Mutating a nanobody against a Rhodococcus SnoaL-like domain protein

Target sequence: MSAEQNIEITKKGYAAFSAGDAEAAMEALADDIEWIIPGDSAVSGSYHGKAEVGGLWMKMAEKALATSPQHFLGDDERVVVLTHVTAGGEGWDSADVMTFRDGKVVKIQTAGDTAKFEKVFGSR

Starting nanobody, numbered sequentially like the target: QVQLQESGGGLVQAGGSLRLSCAASGSYFFLYRFDWDRQAPGKQRELVATILPDGDTNYADSVKGRFTISRDNAKNTVYLQMNSLKPEDTAVYYCNARDVLYGRGRKGYWGQGTQVTVSS

Predicted starting complex, target first:
Amino acid sequence: MSAEQNIEITKKGYAAFSAGDAEAAMEALADDIEWIIPGDSAVSGSYHGKAEVGGLWMKMAEKALATSPQHFLGDDERVVVLTHVTAGGEGWDSADVMTFRDGKVVKIQTAGDTAKFEKVFGSR
Amino acid sequence: QVQLQESGGGLVQAGGSLRLSCAASGSYFFLYRFDWDRQAPGKQRELVATILPDGDTNYADSVKGRFTISRDNAKNTVYLQMNSLKPEDTAVYYCNARDVLYGRGRKGYWGQGTQVTVSS
């Protein structure tokens, strides 16, 4: 898949997430997705498979998490999304590093403000 | 798209038990929060129990300790075990499914309901 194709898939996923369409947002993810959230907050850790990612999204939705993607950068294997995030009355900048396989996202490494994660979602 | 069908209602004596089932069709059952709601004649619909995709549950105070919600992802089915039934539990019971992002303006899916009648 080309960088342009991977970026387009990523844009559709973010748009579906923002529209509250979890089924459409899940279409970009591989069944063996791994999503890594850094830090020591209640949402920090590794999420394996679409069911665990769905649980993460529920916790995000409970705090009204919204993302505003500003830049999509990528190649034939990865897309990095630079985004502004709001949740629980807080705001911060974040990056999501997405690894692609055959037009599906197999890994997401979030790089964000771990102090804000703890403030919004609580300690582990 | 999710279609829901409730079953297991009926007539039971006070102190008895019933198990309601909610069969869900469609893809992505694991993405859904499921609620059981009930509505008695002349009253507003009330939330009875919730089960989240991760298995966490929540209950209305009026049913805590008597009712148990559960899910079987292999069978795409949600259950409500109702024990120690009281006449006040008489209502039509509805299954409701909402995906994990439902609070962003999406509405849930409802079943047609199943009648539970508890006699004294």
């Amino acid at each position: 898949m080309s960088a342009e194709q991977n970026i387009e898939i990523t844009k559709k996923g973010y748009a579906a997430f923002s529209a509250g369409d979890a089924e459409a947002a899940m279409e970009a993810l591989a069944d063996d997705i791994e999503w890594i959230i850094p830090g020591d907050s209640a949402v920090s850790g590794s999420y394996h498979g679409k069911a665990e990612v769905g649980g993460l999204w529920m916790k995000m939705a409970e705090k009204a998490l919204a993302t505003s993607p500003q830049h999509f950068l990528g190649d034939d294997e990865r897309v990095v999304v630079l985004t502004h995030v709001t949740a629980g009355g807080e705001g911060w900048d974040s990056a999501d590093v997405m690894t692609f396989r055959d037009g599906k996202v197999v890994k997401i490494q979030t790089a964000g403000d771990t102090a804000k994660f703890e403030k919004v979602f609580g300690s582990r | 798209q999710v279609q829901l069908q409730e079953s297991g209602g009926g007539l039971v004596q006070a102190g008895g038990s019933l198990r309601l089932s909610c069969a869900a069709s469609g893809s992505y059952f694991f993405l859904y929060r499921f609620d059981w709601d009930r509505q008695a004649p002349g009253k507003q619909r009330e939330l009875v129990a919730t089960i989240l995709p991760d298995g966490d549950t929540n209950y209305a105070d009026s049913v805590k300790g008597r009712f148990t919600i559960s899910r079987d992802n292999a069978k795409n089915t949600v259950y409500l075990q109702m024990n120690s039934l009281k006449p006040e539990d008489t209502a039509v019971y509805y299954c409701n499914a909402r995906d994990v992002l439902y609070g962003r303006g999406r509405k849930g899916y409802w079943g047609q309901g199943t009648q539970v009648t508890v006699s004294s």

Nothing was measured experimentally; all structures and binding effects are computational predictions.

Trial 1 made G103Y and R104N in CDR3 of the starting binder, which had no reliable pose and thus no assignable contacts. The pair was predicted to strengthen binding. Y103 lay against target A61 and A64, and N104 hydrogen-bonded to the backbone of target F17. A ring in place of glycine may have supplied an anchor, though neither mutation was tested alone. This became the running best.

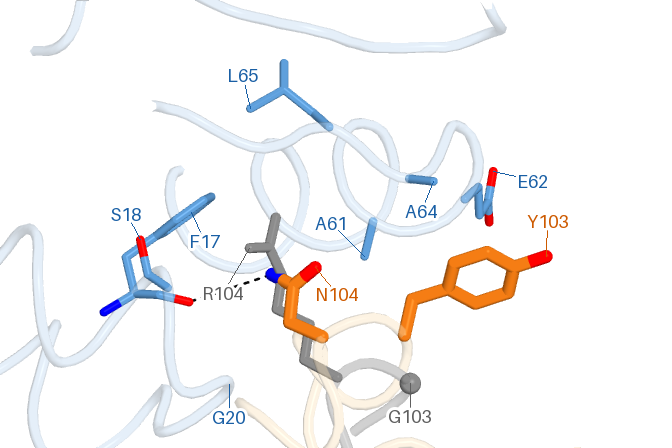
G103Y and R104N near target F17, A61 and A64, with old side chains gray, new ones orange and target residues blue. Here and below, any dashes link polar atoms that lie close in one sampled model; the text goes by what most predictions agree on, which may be fewer bonds.

Trial 2 combined Y32D in CDR1 with N104Y and R106E in CDR3. Y32 had hydrogen-bonded to target E23, N104 had bonded to the F17 backbone, and R106 had formed a salt bridge with target D21. Predicted binding was worse than that of the running best. The pose became uncertain, plausibly because two new carboxylates faced acidic target residues.

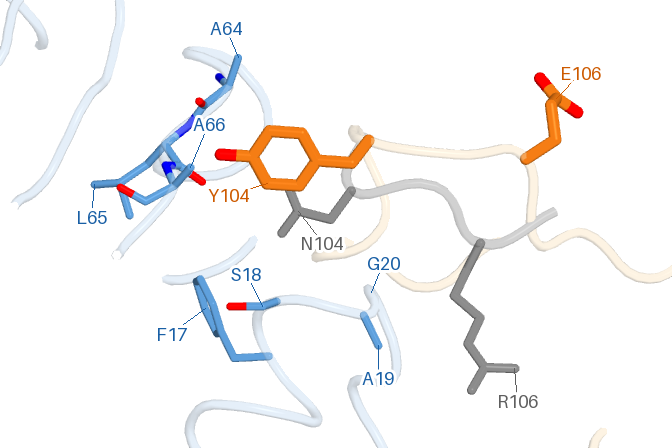
N104Y and R106E laid onto the earlier design's pose, near target F17, S18 and A19.

Trial 3 introduced G108D at a CDR3 position with no persistent target contact. Computed affinity was neither clearly raised nor lowered. The aspartate also found no partner and was not kept.

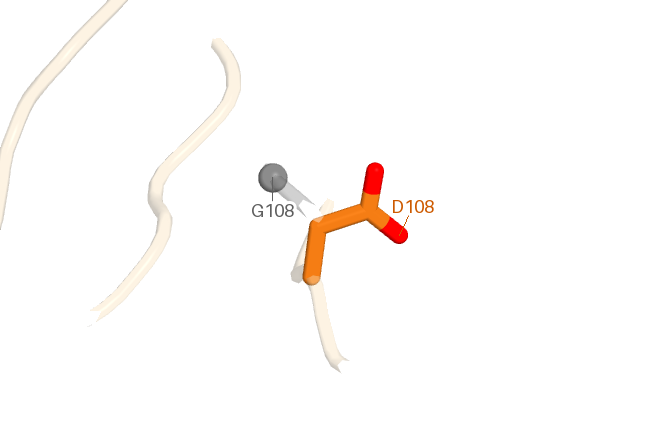
G108D, with no target residue close enough to draw.

Trial 4 made L52T in CDR2, plus V100I and N104L. L52 had rested on target M58, V100 on target G54, W57 and M58, and N104 had bonded to the F17 backbone. The variant was predicted to be a far stronger binder than the running best. T52 only grazed M58, I100 kept valine's partners, and L104 packed against target F17 and S18. Binder Y28 gained a hydrogen bond to target K50, and Y103 reached target L65. Larger aliphatic side chains in CDR3 probably suited this mostly nonpolar surface. All three mutations were carried forward.

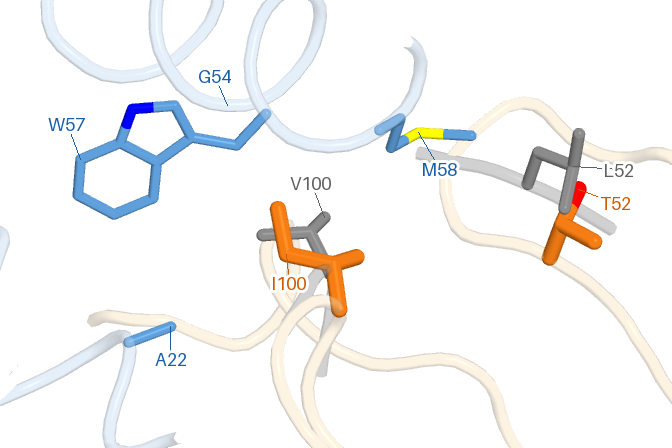
V100I and L52T near target G54, W57 and M58.

Trial 5 evaluated Y28H in CDR1 and G105T in CDR3. Y28 had covered target E23, M26 and E27 and hydrogen-bonded to E27 and K50, while G105 had brushed target A19 and G20. The result was a looser predicted binder than the running best. The pose shifted: H28 retained only E23, T105 met G20, and binder Y32 lost E23. Histidine was probably too short to replace tyrosine's bonds.

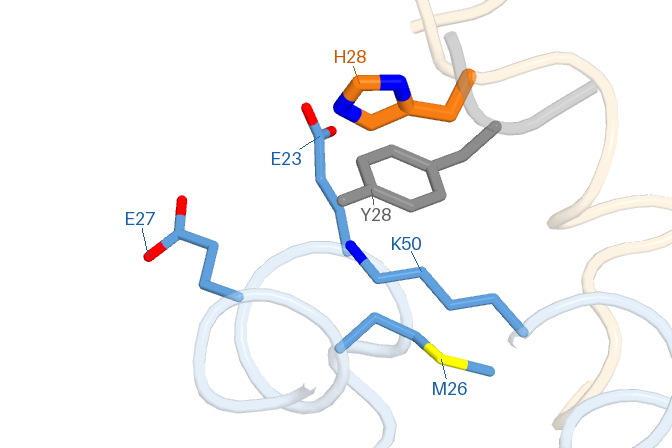
Y28H near target E23, M26, E27 and K50.

Trial 6 applied G108D to the current running best, where G108 still had no lasting target contact. The mutation made the binder bind better in the prediction. D108 made no lasting contact either, so the contacts did not explain the gain. It was kept.

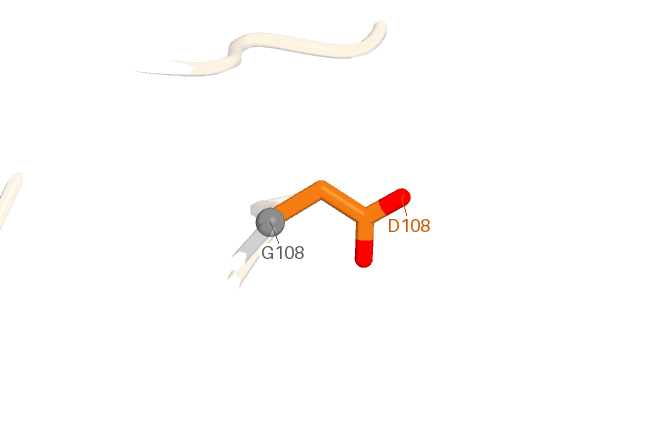
G108D, with no target residue within drawing range.

Trial 7 made F30L in CDR1, where phenylalanine had leaned on target K50 and A51. Its computed effect was to weaken binding greatly. L30 hardly reached A51, and binder Y28 and Y32 lost their hydrogen bonds to target K50 and E23. The ring likely both covered this patch and positioned the neighboring tyrosines.

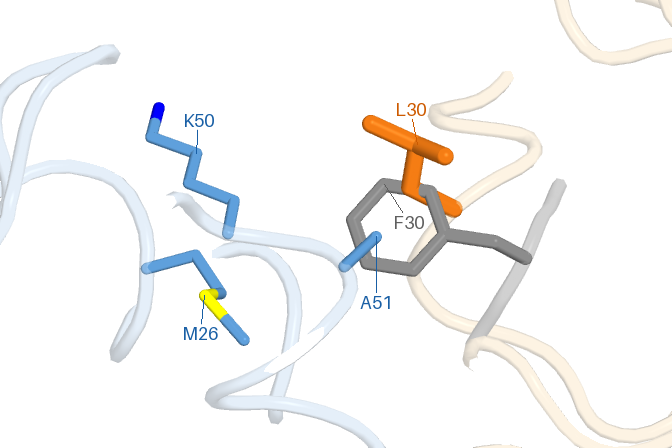
F30L near target M26, K50 and A51.

Trial 8 paired L31F in CDR1 with L101V in CDR3. L31 had contacted target A22, E23 and M26, and L101 target F17, G20, A22 and W57. Modelled binding was much worse than that of the running best. No dependable pose remained. With both leucines meeting at A22, a bulkier ring or a shorter branch could have spoiled a close fit.

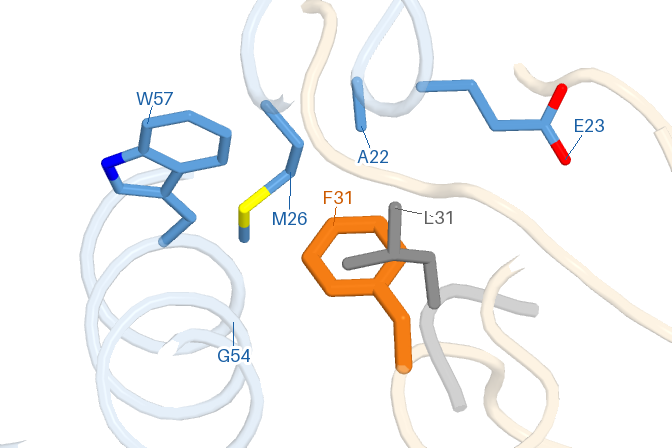
L31F near target A22, E23 and M26.

Trial 9 made F30V, Y32R and Y103F. F30 had touched target K50 and A51, Y32 had bonded to target E23, and Y103 had spanned target A61, A64 and L65, hydrogen-bonding to the L65 backbone. Expected affinity fell sharply relative to the running best. The pose could not be placed with confidence. Given trial 7, losing the ring at 30 was a likely contributor.

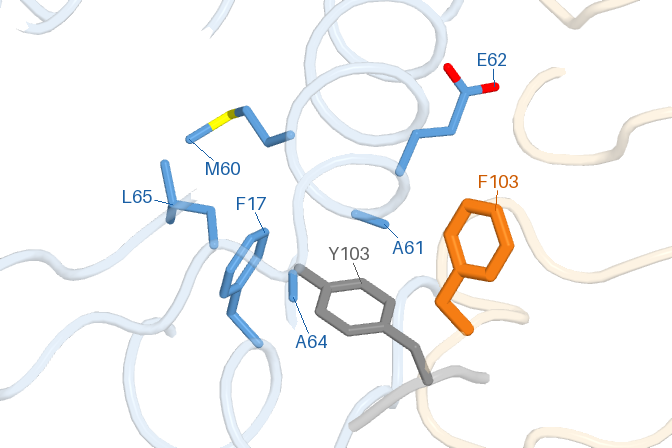
Y103F near target A61, A64 and L65.

Trial 10 restored starting residues through I100V, Y103G and L104R. On the target, I100 had contacted G54, W57 and M58, Y103 the A61 to L65 stretch, and L104 F17 and S18. This variant was a much weaker predicted binder than the running best. V100 kept those partners, but G103 and R104 held none, suggesting that the loop's tip accounted for much of the loss.

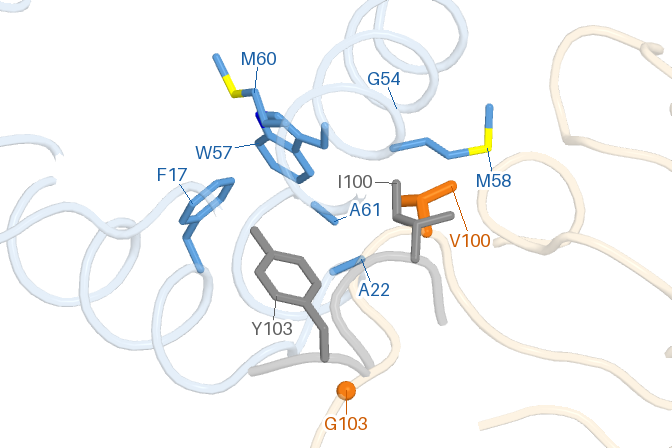
I100V and Y103G near target W57, M58 and A61.

Trial 11 evaluated Y28K and Y32K, replacing the tyrosines that bonded to target E27, K50 and E23. The binder was computed to be far looser than the running best. It had no trustworthy pose. Although lysines complement glutamates in charge, they apparently could not substitute for rigid, hydrogen-bonding rings.

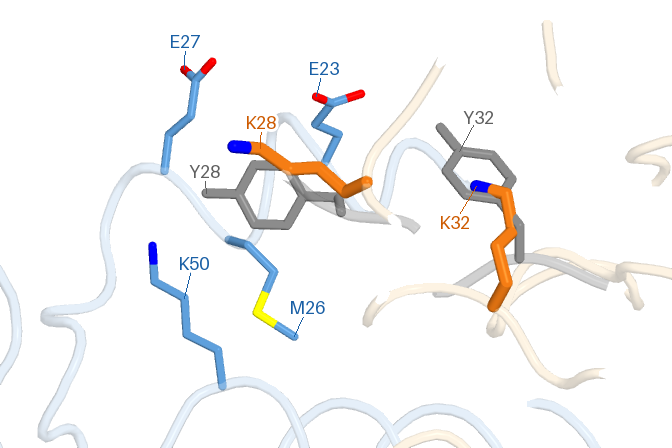
Y28K and Y32K near target E23, E27 and K50.

Trial 12 made R33T in CDR1 and R106K in CDR3; neither arginine consistently touched the target in the running best. Together they were predicted to improve binding. The replacements also stayed clear, but binder K107 settled against target G20 and D21, hinting at an indirect adjustment of the loop. Both were carried forward.

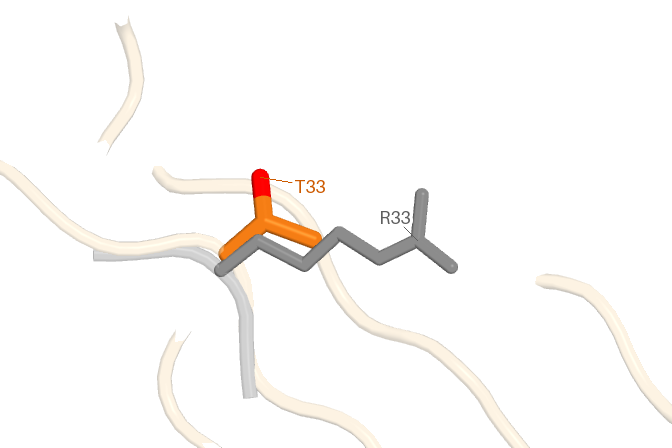
R33T, with no target residue near enough to show.

Trial 13 combined R98K, I100V and Y103H in CDR3. R98 had no stable contact, I100 had sat on target G54, W57 and M58, and Y103 had reached from target A61 to the L65 backbone. The modelled effect was to weaken binding. K98 remained unengaged, V100 lost W57, and H103 touched target A61 and E62 without the backbone bond. Shorter side chains probably covered this surface less well.

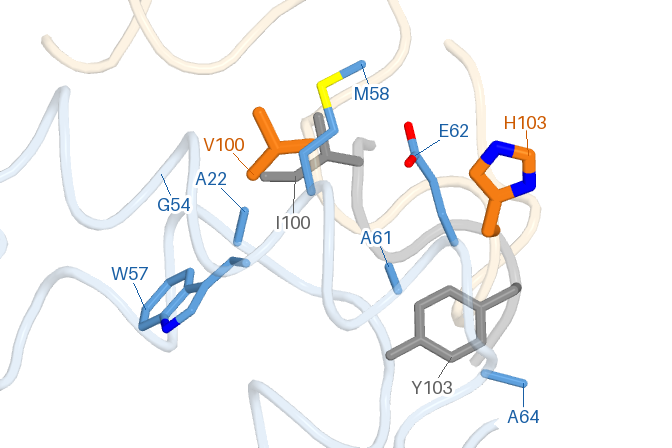
I100V and Y103H near target W57, M58, A61 and E62.

Trial 14 made Y28F and Y32F, removing the hydroxyls from residues that bonded to target E27, K50 and E23. Predicted binding was far worse than that of the running best. F28 still rested on target E23 and M26, F32 scarcely met E23, and the tyrosines' hydrogen bonds were gone. With the rings preserved, this pointed to one or both hydroxyls as important.

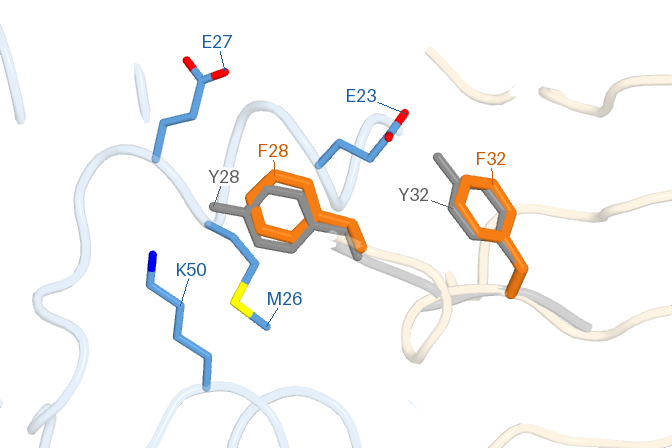
Y28F and Y32F near target E23, M26, E27 and K50.

Trial 15 introduced P53R in CDR2, plus L101S and G105L. P53 had touched target M58, L101 had nestled among target F17, G20, A22 and W57, and G105 had skimmed A19 and G20. Computed affinity was greatly lowered. R53 bonded to the backbone of target A51, L105 added little, and S101 retained only G20. Binder I100 picked up F17, G20 and A22, but this probably could not make up for the missing leucine.

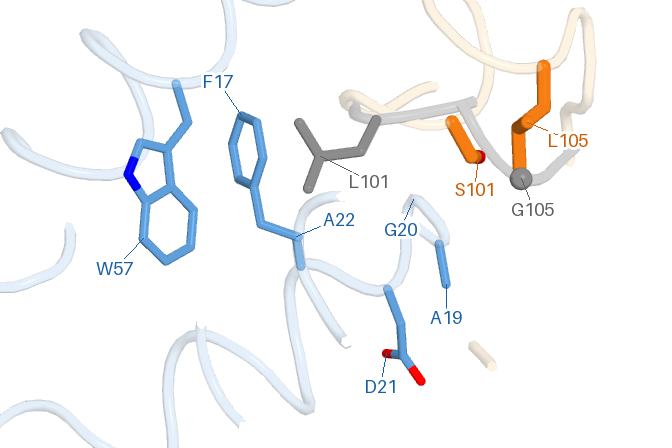
L101S and G105L near target F17, G20, A22 and W57.

Trial 16 paired D54L in CDR2 with Y103F. D54 had lain against target M58, and Y103 against target A61, A64 and L65, with its backbone bond. The variant was expected to be a far weaker binder than the running best. L54 lost contact, F103 kept only A61, and binder Y28 let go of target M26 and E27. The hydroxyl at 103 may have held that ring in place, although D54L could share the blame.

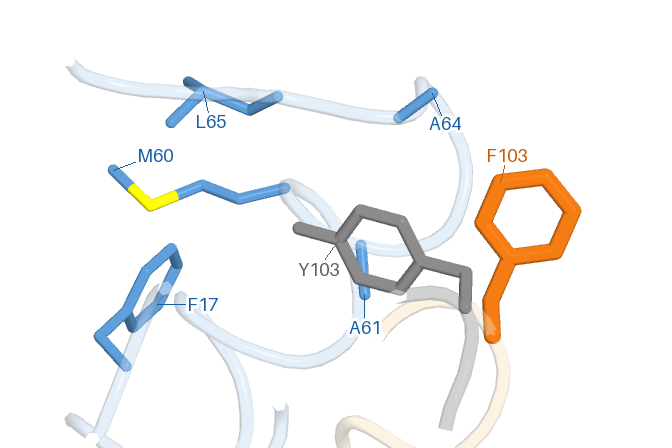
Y103F beside target A61, A64 and L65.

Trial 17 evaluated D99R and K107R in CDR3. D99 had contacted target A22 and hydrogen-bonded to its backbone, despite the nearby like charge of target D21, while K107 had touched G20 and D21. The result was a much looser predicted binder than the running best. R99 formed salt bridges with target D21 and E23 and bonded to the G20 backbone, while R107 disengaged. The new charge pairs apparently did not compensate for the contacts surrendered.

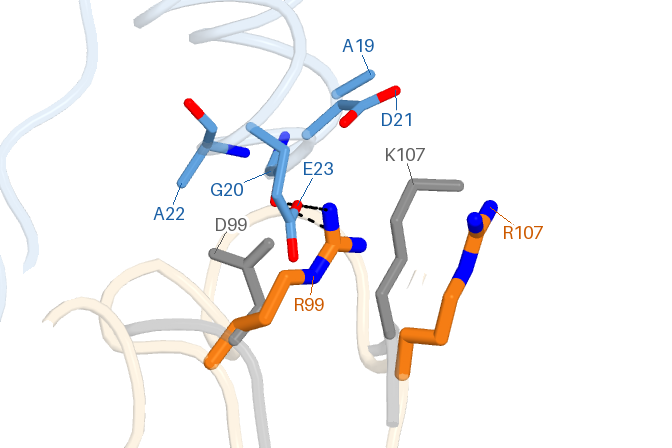
D99R and K107R near target G20, D21, A22 and E23.

The best design overall came from trial 12 and carried R33T, L52T, V100I, G103Y, R104L, R106K and G108D. It had a confidently modelled interface and far better predicted binding than the start.

Final sequence: QVQLQESGGGLVQAGGSLRLSCAASGSYFFLYTFDWDRQAPGKQRELVATITPDGDTNYADSVKGRFTISRDNAKNTVYLQMNSLKPEDTAVYYCNARDILYYLGKKDYWGQGTQVTVSS

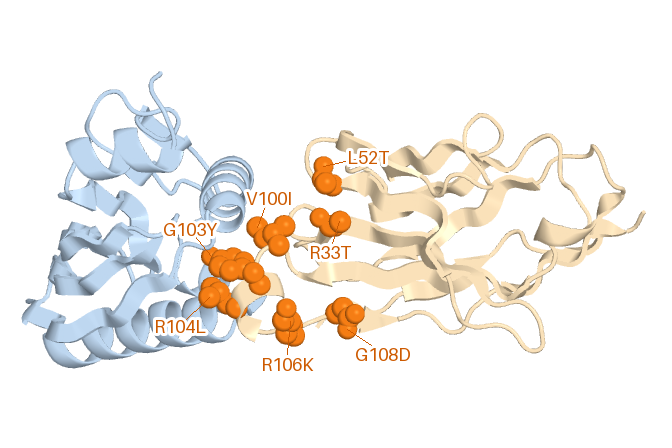
The final complex, with the target pale blue, the binder pale orange and side chains differing from the start as orange spheres.

The predictions favored a binder with aliphatic CDR3 side chains on the target's nonpolar patch: I100 on G54, W57 and M58, L101 among F17, G20, A22 and W57, and L104 on F17 and S18. They also favored tyrosines where packing and hydrogen bonding coincided: binder Y28 at target E27 and K50, Y32 at E23, and Y103 at the L65 backbone. Binder F30 supplied a ring over target K50 and A51, and L31 fitted against A22, E23 and M26. Around these, binder P53 and D54 touched target M58, D99 bonded to the A22 backbone, and K107 met G20 and D21.

The predictions argued against shrinking the nonpolar anchors, removing the tyrosine hydroxyls, adding acids near target D21 and E23, or trading established contacts for charge pairs. Of the interface positions, only 30 was tested alone, so the other preferences remained inferences from combined mutations.